The target is the bacterial Tol-Pal system protein YbgF, possibly a single domain of it: MTGDANTDYNAAIALVKDASRQDDAMVAFQNFVKKYPDSTYQPNANYWLGQLNYNKGKKDDAAFYFASVGEELPEIAKSA

The starting antibody Fv, with VH and VL each numbered sequentially, is: VH: QITLKESGPTLVKPTQTLTLTCTVSGFSLTSYNVHWIRQPPGKALEWLGVIHKFGFKRFNAAFMSRLTITKDNSKNQVVLTMNNMDPVDTATYYCARTDELEQYFDYWGQGTLVTVSS VL: DIQMTQSPSSLSASVGDRVTITCKASQDIGSMLAWYQQKPGKAPKLLIYDASNRYTGVPDRFSGSGYGTDFTFTISSLQPEDIATYFCQQSNIYPFTFGQGTKLEIK

Co-folded model of the target and the binder:
Amino acid sequence: MTGDANTDYNAAIALVKDASRQDDAMVAFQNFVKKYPDSTYQPNANYWLGQLNYNKGKKDDAAFYFASVGEELPEIAKSA
Amino acid sequence: QITLKESGPTLVKPTQTLTLTCTVSGFSLTSYNVHWIRQPPGKALEWLGVIHKFGFKRFNAAFMSRLTITKDNSKNQVVLTMNNMDPVDTATYYCARTDELEQYFDYWGQGTLVTVSS
Amino acid sequence: DIQMTQSPSSLSASVGDRVTITCKASQDIGSMLAWYQQKPGKAPKLLIYDASNRYTGVPDRFSGSGYGTDFTFTISSLQPEDIATYFCQQSNIYPFTFGQGTKLEIK
């Protein structure tokens, strides 16, 4: 991690694109979400964690990460 | 052959709700993400939102109070609903797909022009 | 939101010319950039993805380069069928955003 959220996110994306580096991608995004809690990349990073966990057969973990990404504001707005 | 096709009304009155259906063929909605994108006449494309292969959704904040996207995997249909239409919403509406990497839209529907006027 | 600014807005060139279009992102998007061709009344057609990768079936005269914020799209030898509007699109972060387009004409 370089201390710059954009740079670190892009480095993690490069790992996701490499089928042989999926475990490294998982670690990179786990570190990213801890290091940059206020980053605008948080939803995208959680999406990738969801996808990576799903690929490893960890469906409950994947569901957790996907739930933190999804936005159903039209439904929430109606109830508010 | 991979195709997407938008269908729905081409003329809508101000304040009415627009419902567009994207019917897909040649791929499964459980394997690809489907996005809605519009293009006002003579203007840049605007991304509206996505429904992911796993069913969760993201919307452009500019539209999120009046926009929803749903799908039926067994019917190969993705549905856009947009409330409170205004003449500024006149545009060609496209559905398009990505894989899970979401780097690019490889297949697009032909688009449907929706005109919003009295 | 990430703004994508293209330059020029329009250009006119002769068959055989080298054409260059630039796209600037308002923040670092790495290589998460695609280029599209759009002809009147048609859906966009993907040409370049990941900044520099040519999509399947796209002629060799089309190329892209860049990383971070500054990206370039090049047609090495303009052909009559290349009359279209070209635009970039970032996929680094939601909402995905598009350049305003460059209208290319043959003079």

All structures and binding outcomes here are computed predictions, with no measurements behind them.

The first candidate combines VH F56Y and VL I93W. In the starting sequence, VH F56 rests against target Y47, F66, V69 and G70, and VL I93 against target T40 and Y41. The pair is less likely to bind, by the model, and is dropped. No reliable pose emerges, so the new contacts are unknown and neither change can be singled out.

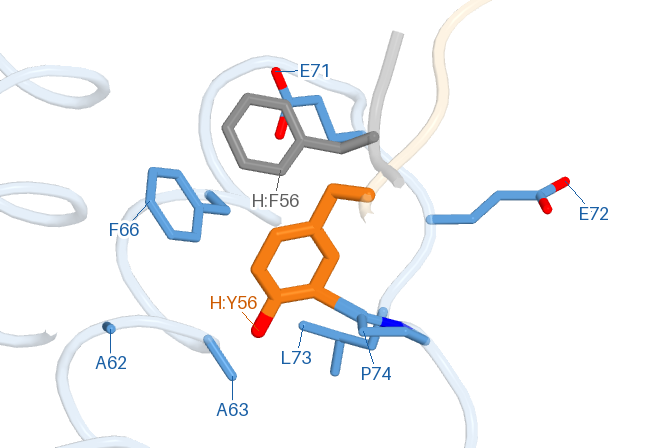
VH F56Y near target F66, E71 and L73, with the old side chain in gray, the new one in orange and target residues in blue. The close-ups each come from a single predicted structure, whose polar contacts are dashed; the discussion ignores those that don't recur across predictions.

VH K53Y and VH E100D come next. VH K53 only grazes target Q51, while VH E100 lies against Q51 and hydrogen-bonds through its backbone to target Y47. The candidate ranks about level with the parent sequence, which stays. The tyrosine bonds to target Q51 and meets target Y54, and the aspartate bonds to target N55. Losses may offset these gains, including the salt bridge from VH R58 to target E71.

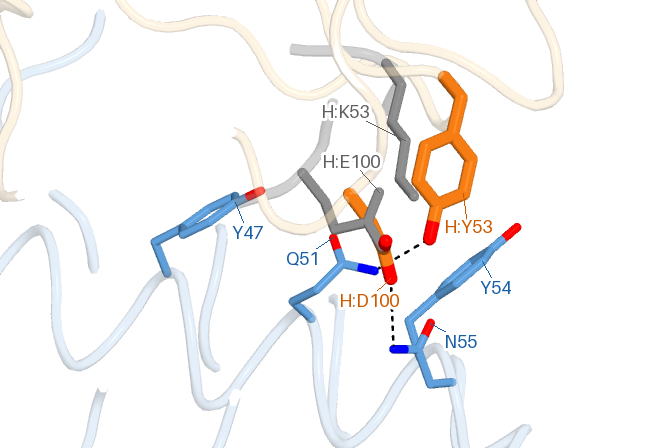
VH K53Y and VH E100D with target Y47, Q51, Y54 and N55.

Another candidate pairs VH F54Y with VL Q27R. The phenylalanine sits against target Y54 and F66, and the glutamine hydrogen-bonds to target Y41. Predicted binding hardly moves, and neither change is kept. The tyrosine retains both aromatic partners, while the arginine only brushes target T2, T40 and Y41. This suggests that the lost hydrogen bond contributes little.

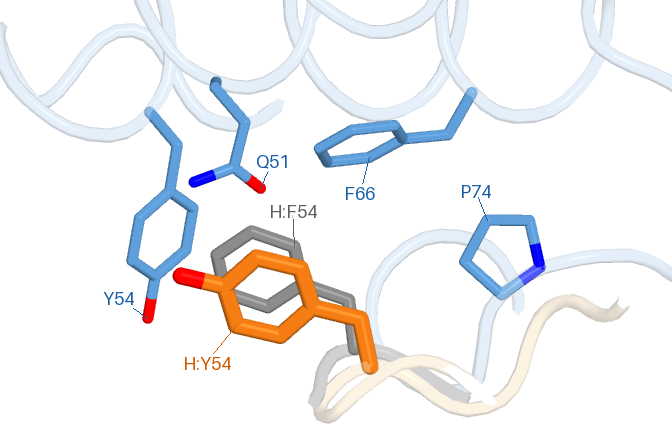
VH F54Y with target Q51, Y54, F66 and P74.

VH H52F replaces a CDR-H2 histidine that leans on target Y47. Expected affinity is about the same, so the parent sequence stands. The phenylalanine keeps that contact and adds target V69, but VH F56 trades V69 for target A67. Nonpolar contact seems to be redistributed with little net gain.

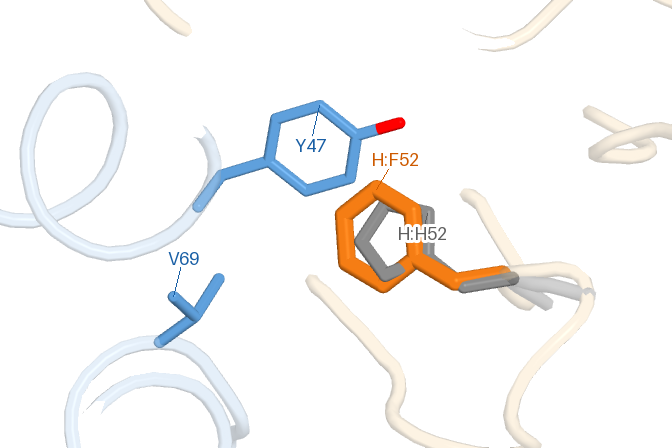
VH H52F beside target Y47 and V69.

In CDR-L1, VL I29H alters a residue that scarcely reaches target N10. It ranks lower and is set aside. The complex cannot be modelled with confidence, so contacts offer no explanation. One possibility is that the loop needs an aliphatic side chain here to hold its shape.

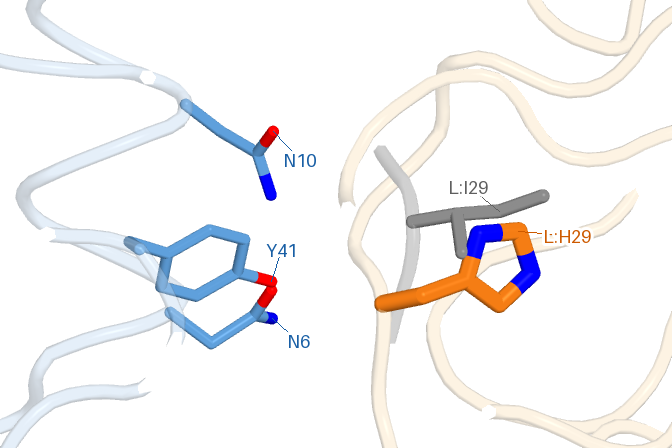
VL I29H near target N6, N10 and Y41.

VH F54Y returns, now with VL S31N. The old residues contact target Y54 and F66 and hydrogen-bond to target K17, respectively. By the score, this candidate is comparable to the parent sequence, and it is not adopted. The asparagine preserves the bond to K17, while the tyrosine exchanges target F66 for Q51. Both changes are conservative, which may explain the result, though a new salt bridge from VH K57 to target E72 brings no evident benefit.

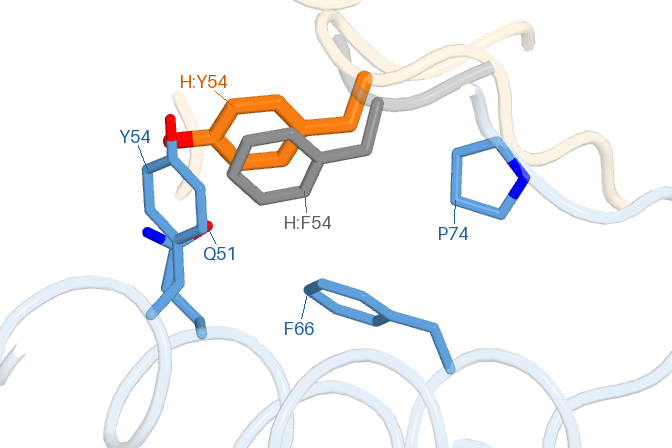
VH F54Y among target Q51, Y54 and F66.

VH N33D puts a negative charge in CDR-H1, where the asparagine makes only glancing contact with target Y47. The change is predicted to boost binding greatly and enters the parent sequence. The aspartate itself still hardly meets Y47. Around it, VH K53, F54 and F56 gain contacts with target Y54, A63 and A67, respectively, while others lapse, including the bond from VL S31 to target K17. Direct contact does not explain the gain, but the charge may help settle neighboring CDR-H2 against the target's helices.

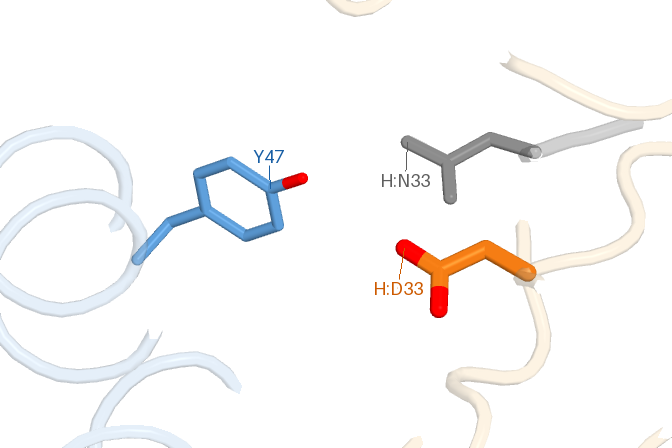
VH N33D next to target Y47.

The next candidate carries VH R58Y and VL Y94T. VH R58 lies on target P43, forms a salt bridge with E71 and bonds to the backbone of V69. VL Y94 covers target P43, N44 and V69, and its backbone bonds to N44. Together the changes are inferior by the score and are discarded. The pose shifts, with the new tyrosine on target L73 and the threonine just skimming N44, and VH K57 and F59 lose their backbone bonds to target E71. Removing the charge, the VL ring or both probably loosens this patch.

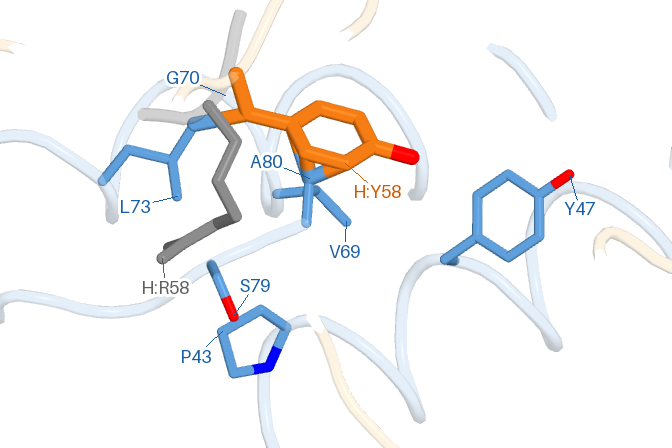
VH R58Y with target P43, V69, G70 and L73.

VL D28F replaces an aspartate whose backbone hydrogen-bonds to target N6 and N10. The model finds binding about equally likely, and the aspartate stays. The ring rests on N10 in place of those bonds, and some packing elsewhere disappears, including VL N92 on target Y9. The new contact may roughly balance the losses.

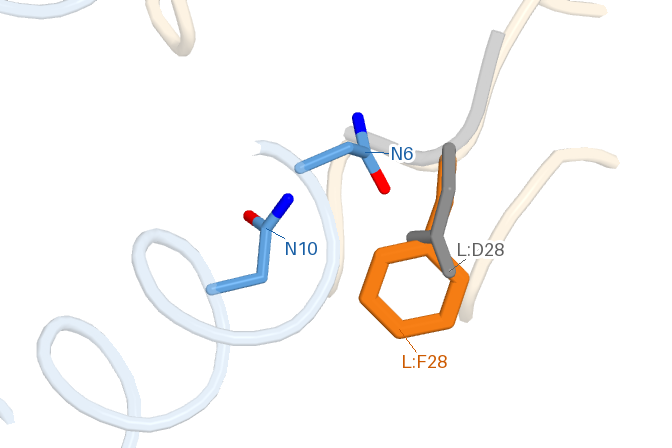
VL D28F beside target N6 and N10.

VH H52D and VH F56Y are tried together in CDR-H2. At this point the histidine touches target Y47, and the phenylalanine target F66 and A67. The pair is expected to enhance affinity, and both changes are carried forward. The aspartate lies against target F66, the tyrosine keeps its predecessor's partners, and the backbone of VH T30 gains a bond to target Y54. A subtle reseating of the VH loops could be responsible, but neither change can take the credit alone.

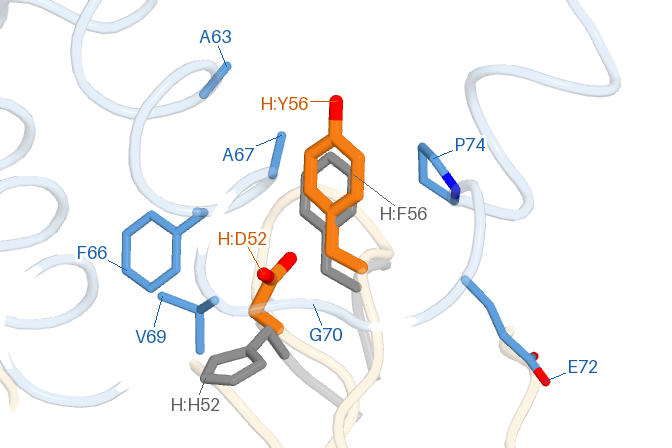
VH H52D and VH F56Y with target A63, F66, A67 and V69.

VH D52I then replaces that aspartate next to target F66. This candidate ranks higher and becomes the parent sequence. The isoleucine spans target Y47, F66 and V69, and VH D33 and K53 both gain hydrogen bonds to Y47. A branched nonpolar side chain likely suits this hydrophobic patch better than a carboxylate. Shape may matter too, since phenylalanine, in an earlier background, misses F66 and brings no gain.

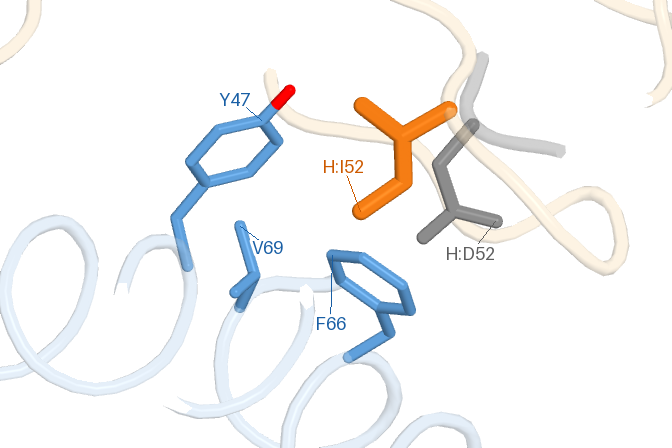
VH D52I with target Y47, F66 and V69.

VH R58A with VL Y94N shortens both the arginine paired with target E71 and the tyrosine lying over target P43, N44 and V69. The combination is predicted to diminish binding and is not kept. The alanine barely reaches target V69 and G70, and the asparagine hydrogen-bonds to N44 without replacing the ring's packing. The bonds from VH K53 to target Y47 and from VH K57 to E71 also go. A new polar contact apparently cannot make up for these losses.

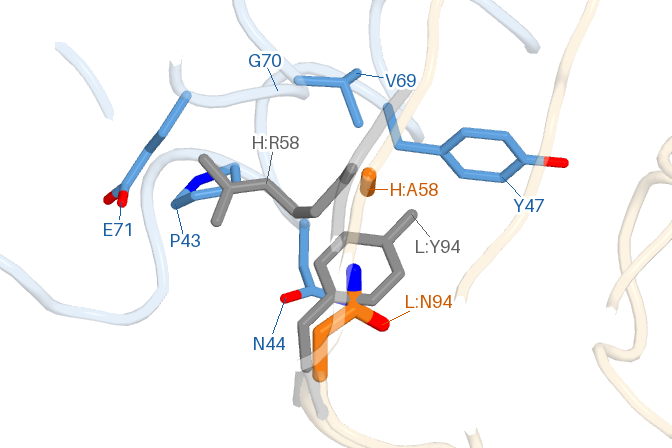
VH R58A and VL Y94N with target P43, N44, V69 and E71.

In CDR-H3, VH E102N neutralizes a glutamate that forms a salt bridge with target K17. Expected affinity is essentially unchanged, and the parent sequence is retained. The asparagine hydrogen-bonds to the same lysine. A neutral partner may suffice because VL D50 still supplies an opposing charge.

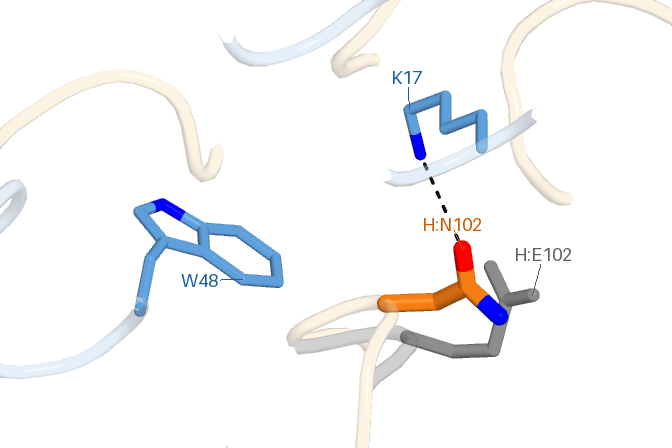
VH E102N near target K17 and W48.

VL I29L swaps the isoleucine at the fringe of target N10 for its isomer. The two rank about equally, and isoleucine remains. Leucine has just as little contact with N10. Its tolerance, in contrast to histidine, fits the idea that this position supports the loop.

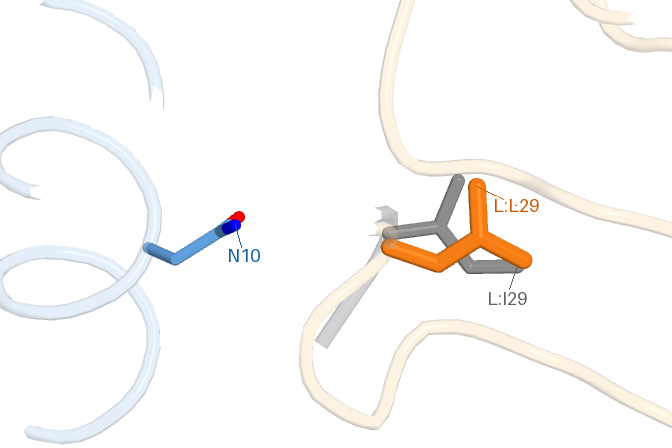
VL I29L beside target N10.

VL Y94Q is tried alone, removing the ring that covers target P43, N44 and V69. By the model, the candidate is far less likely to bind, so tyrosine stays. The glutamine only grazes N44. Although VH R58 picks up a bond to that residue, VH I52 loses target V69, and VH T30 and K53 lose their bonds to target Y54 and Y47. The ring therefore seems to help position VH as well as making its own contacts.

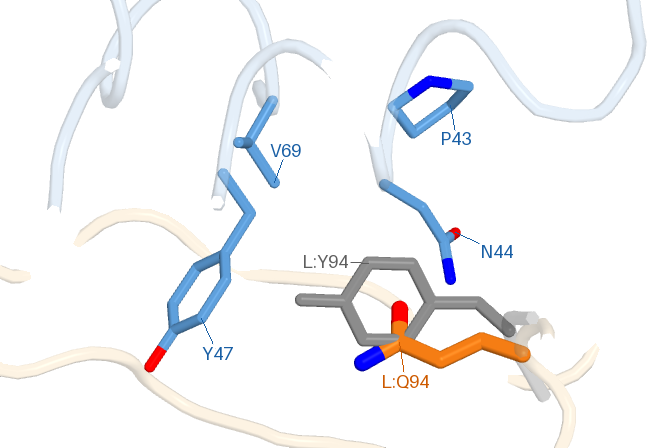
VL Y94Q with target P43, N44, Y47 and V69.

The best design overall carries VH N33D, H52I and F56Y, ranks far higher than the start and has a confidently predicted interface: VH: QITLKESGPTLVKPTQTLTLTCTVSGFSLTSYDVHWIRQPPGKALEWLGVIIKFGYKRFNAAFMSRLTITKDNSKNQVVLTMNNMDPVDTATYYCARTDELEQYFDYWGQGTLVTVSS VL: DIQMTQSPSSLSASVGDRVTITCKASQDIGSMLAWYQQKPGKAPKLLIYDASNRYTGVPDRFSGSGYGTDFTFTISSLQPEDIATYFCQQSNIYPFTFGQGTKLEIK

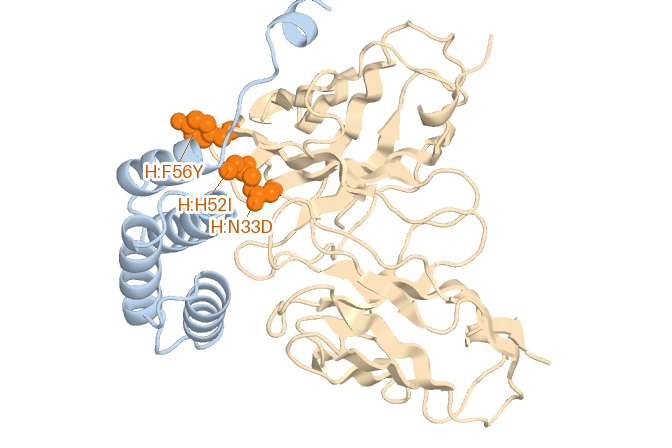
The whole final complex, with the target in pale blue, the binder in pale orange and the side chains of VH N33D, H52I and F56Y as orange spheres.

Against this target, the predictions favor nonpolar coverage of the helical surface around Y47, Y54, F66 and V69, with isoleucine at VH 52 and aromatic rings at VH 54 and 56. Aspartate is strongly preferred to asparagine at VH 33, and in the best design it joins VH K53 in bonding to target Y47. The adjoining patch favors tyrosine at VL 94, over target P43, N44 and V69. Arginine at VH 58, facing target E71, also looks worth keeping, although it is never changed alone.

There is more latitude at VL 27 and 28, and among polar side chains at VL 31 and VH 102 near target K17. The predictions argue against histidine in place of an aliphatic residue at VL 29, the pairing of VL I93W with VH F56Y and, above all, a smaller polar side chain in place of the ring at VL 94.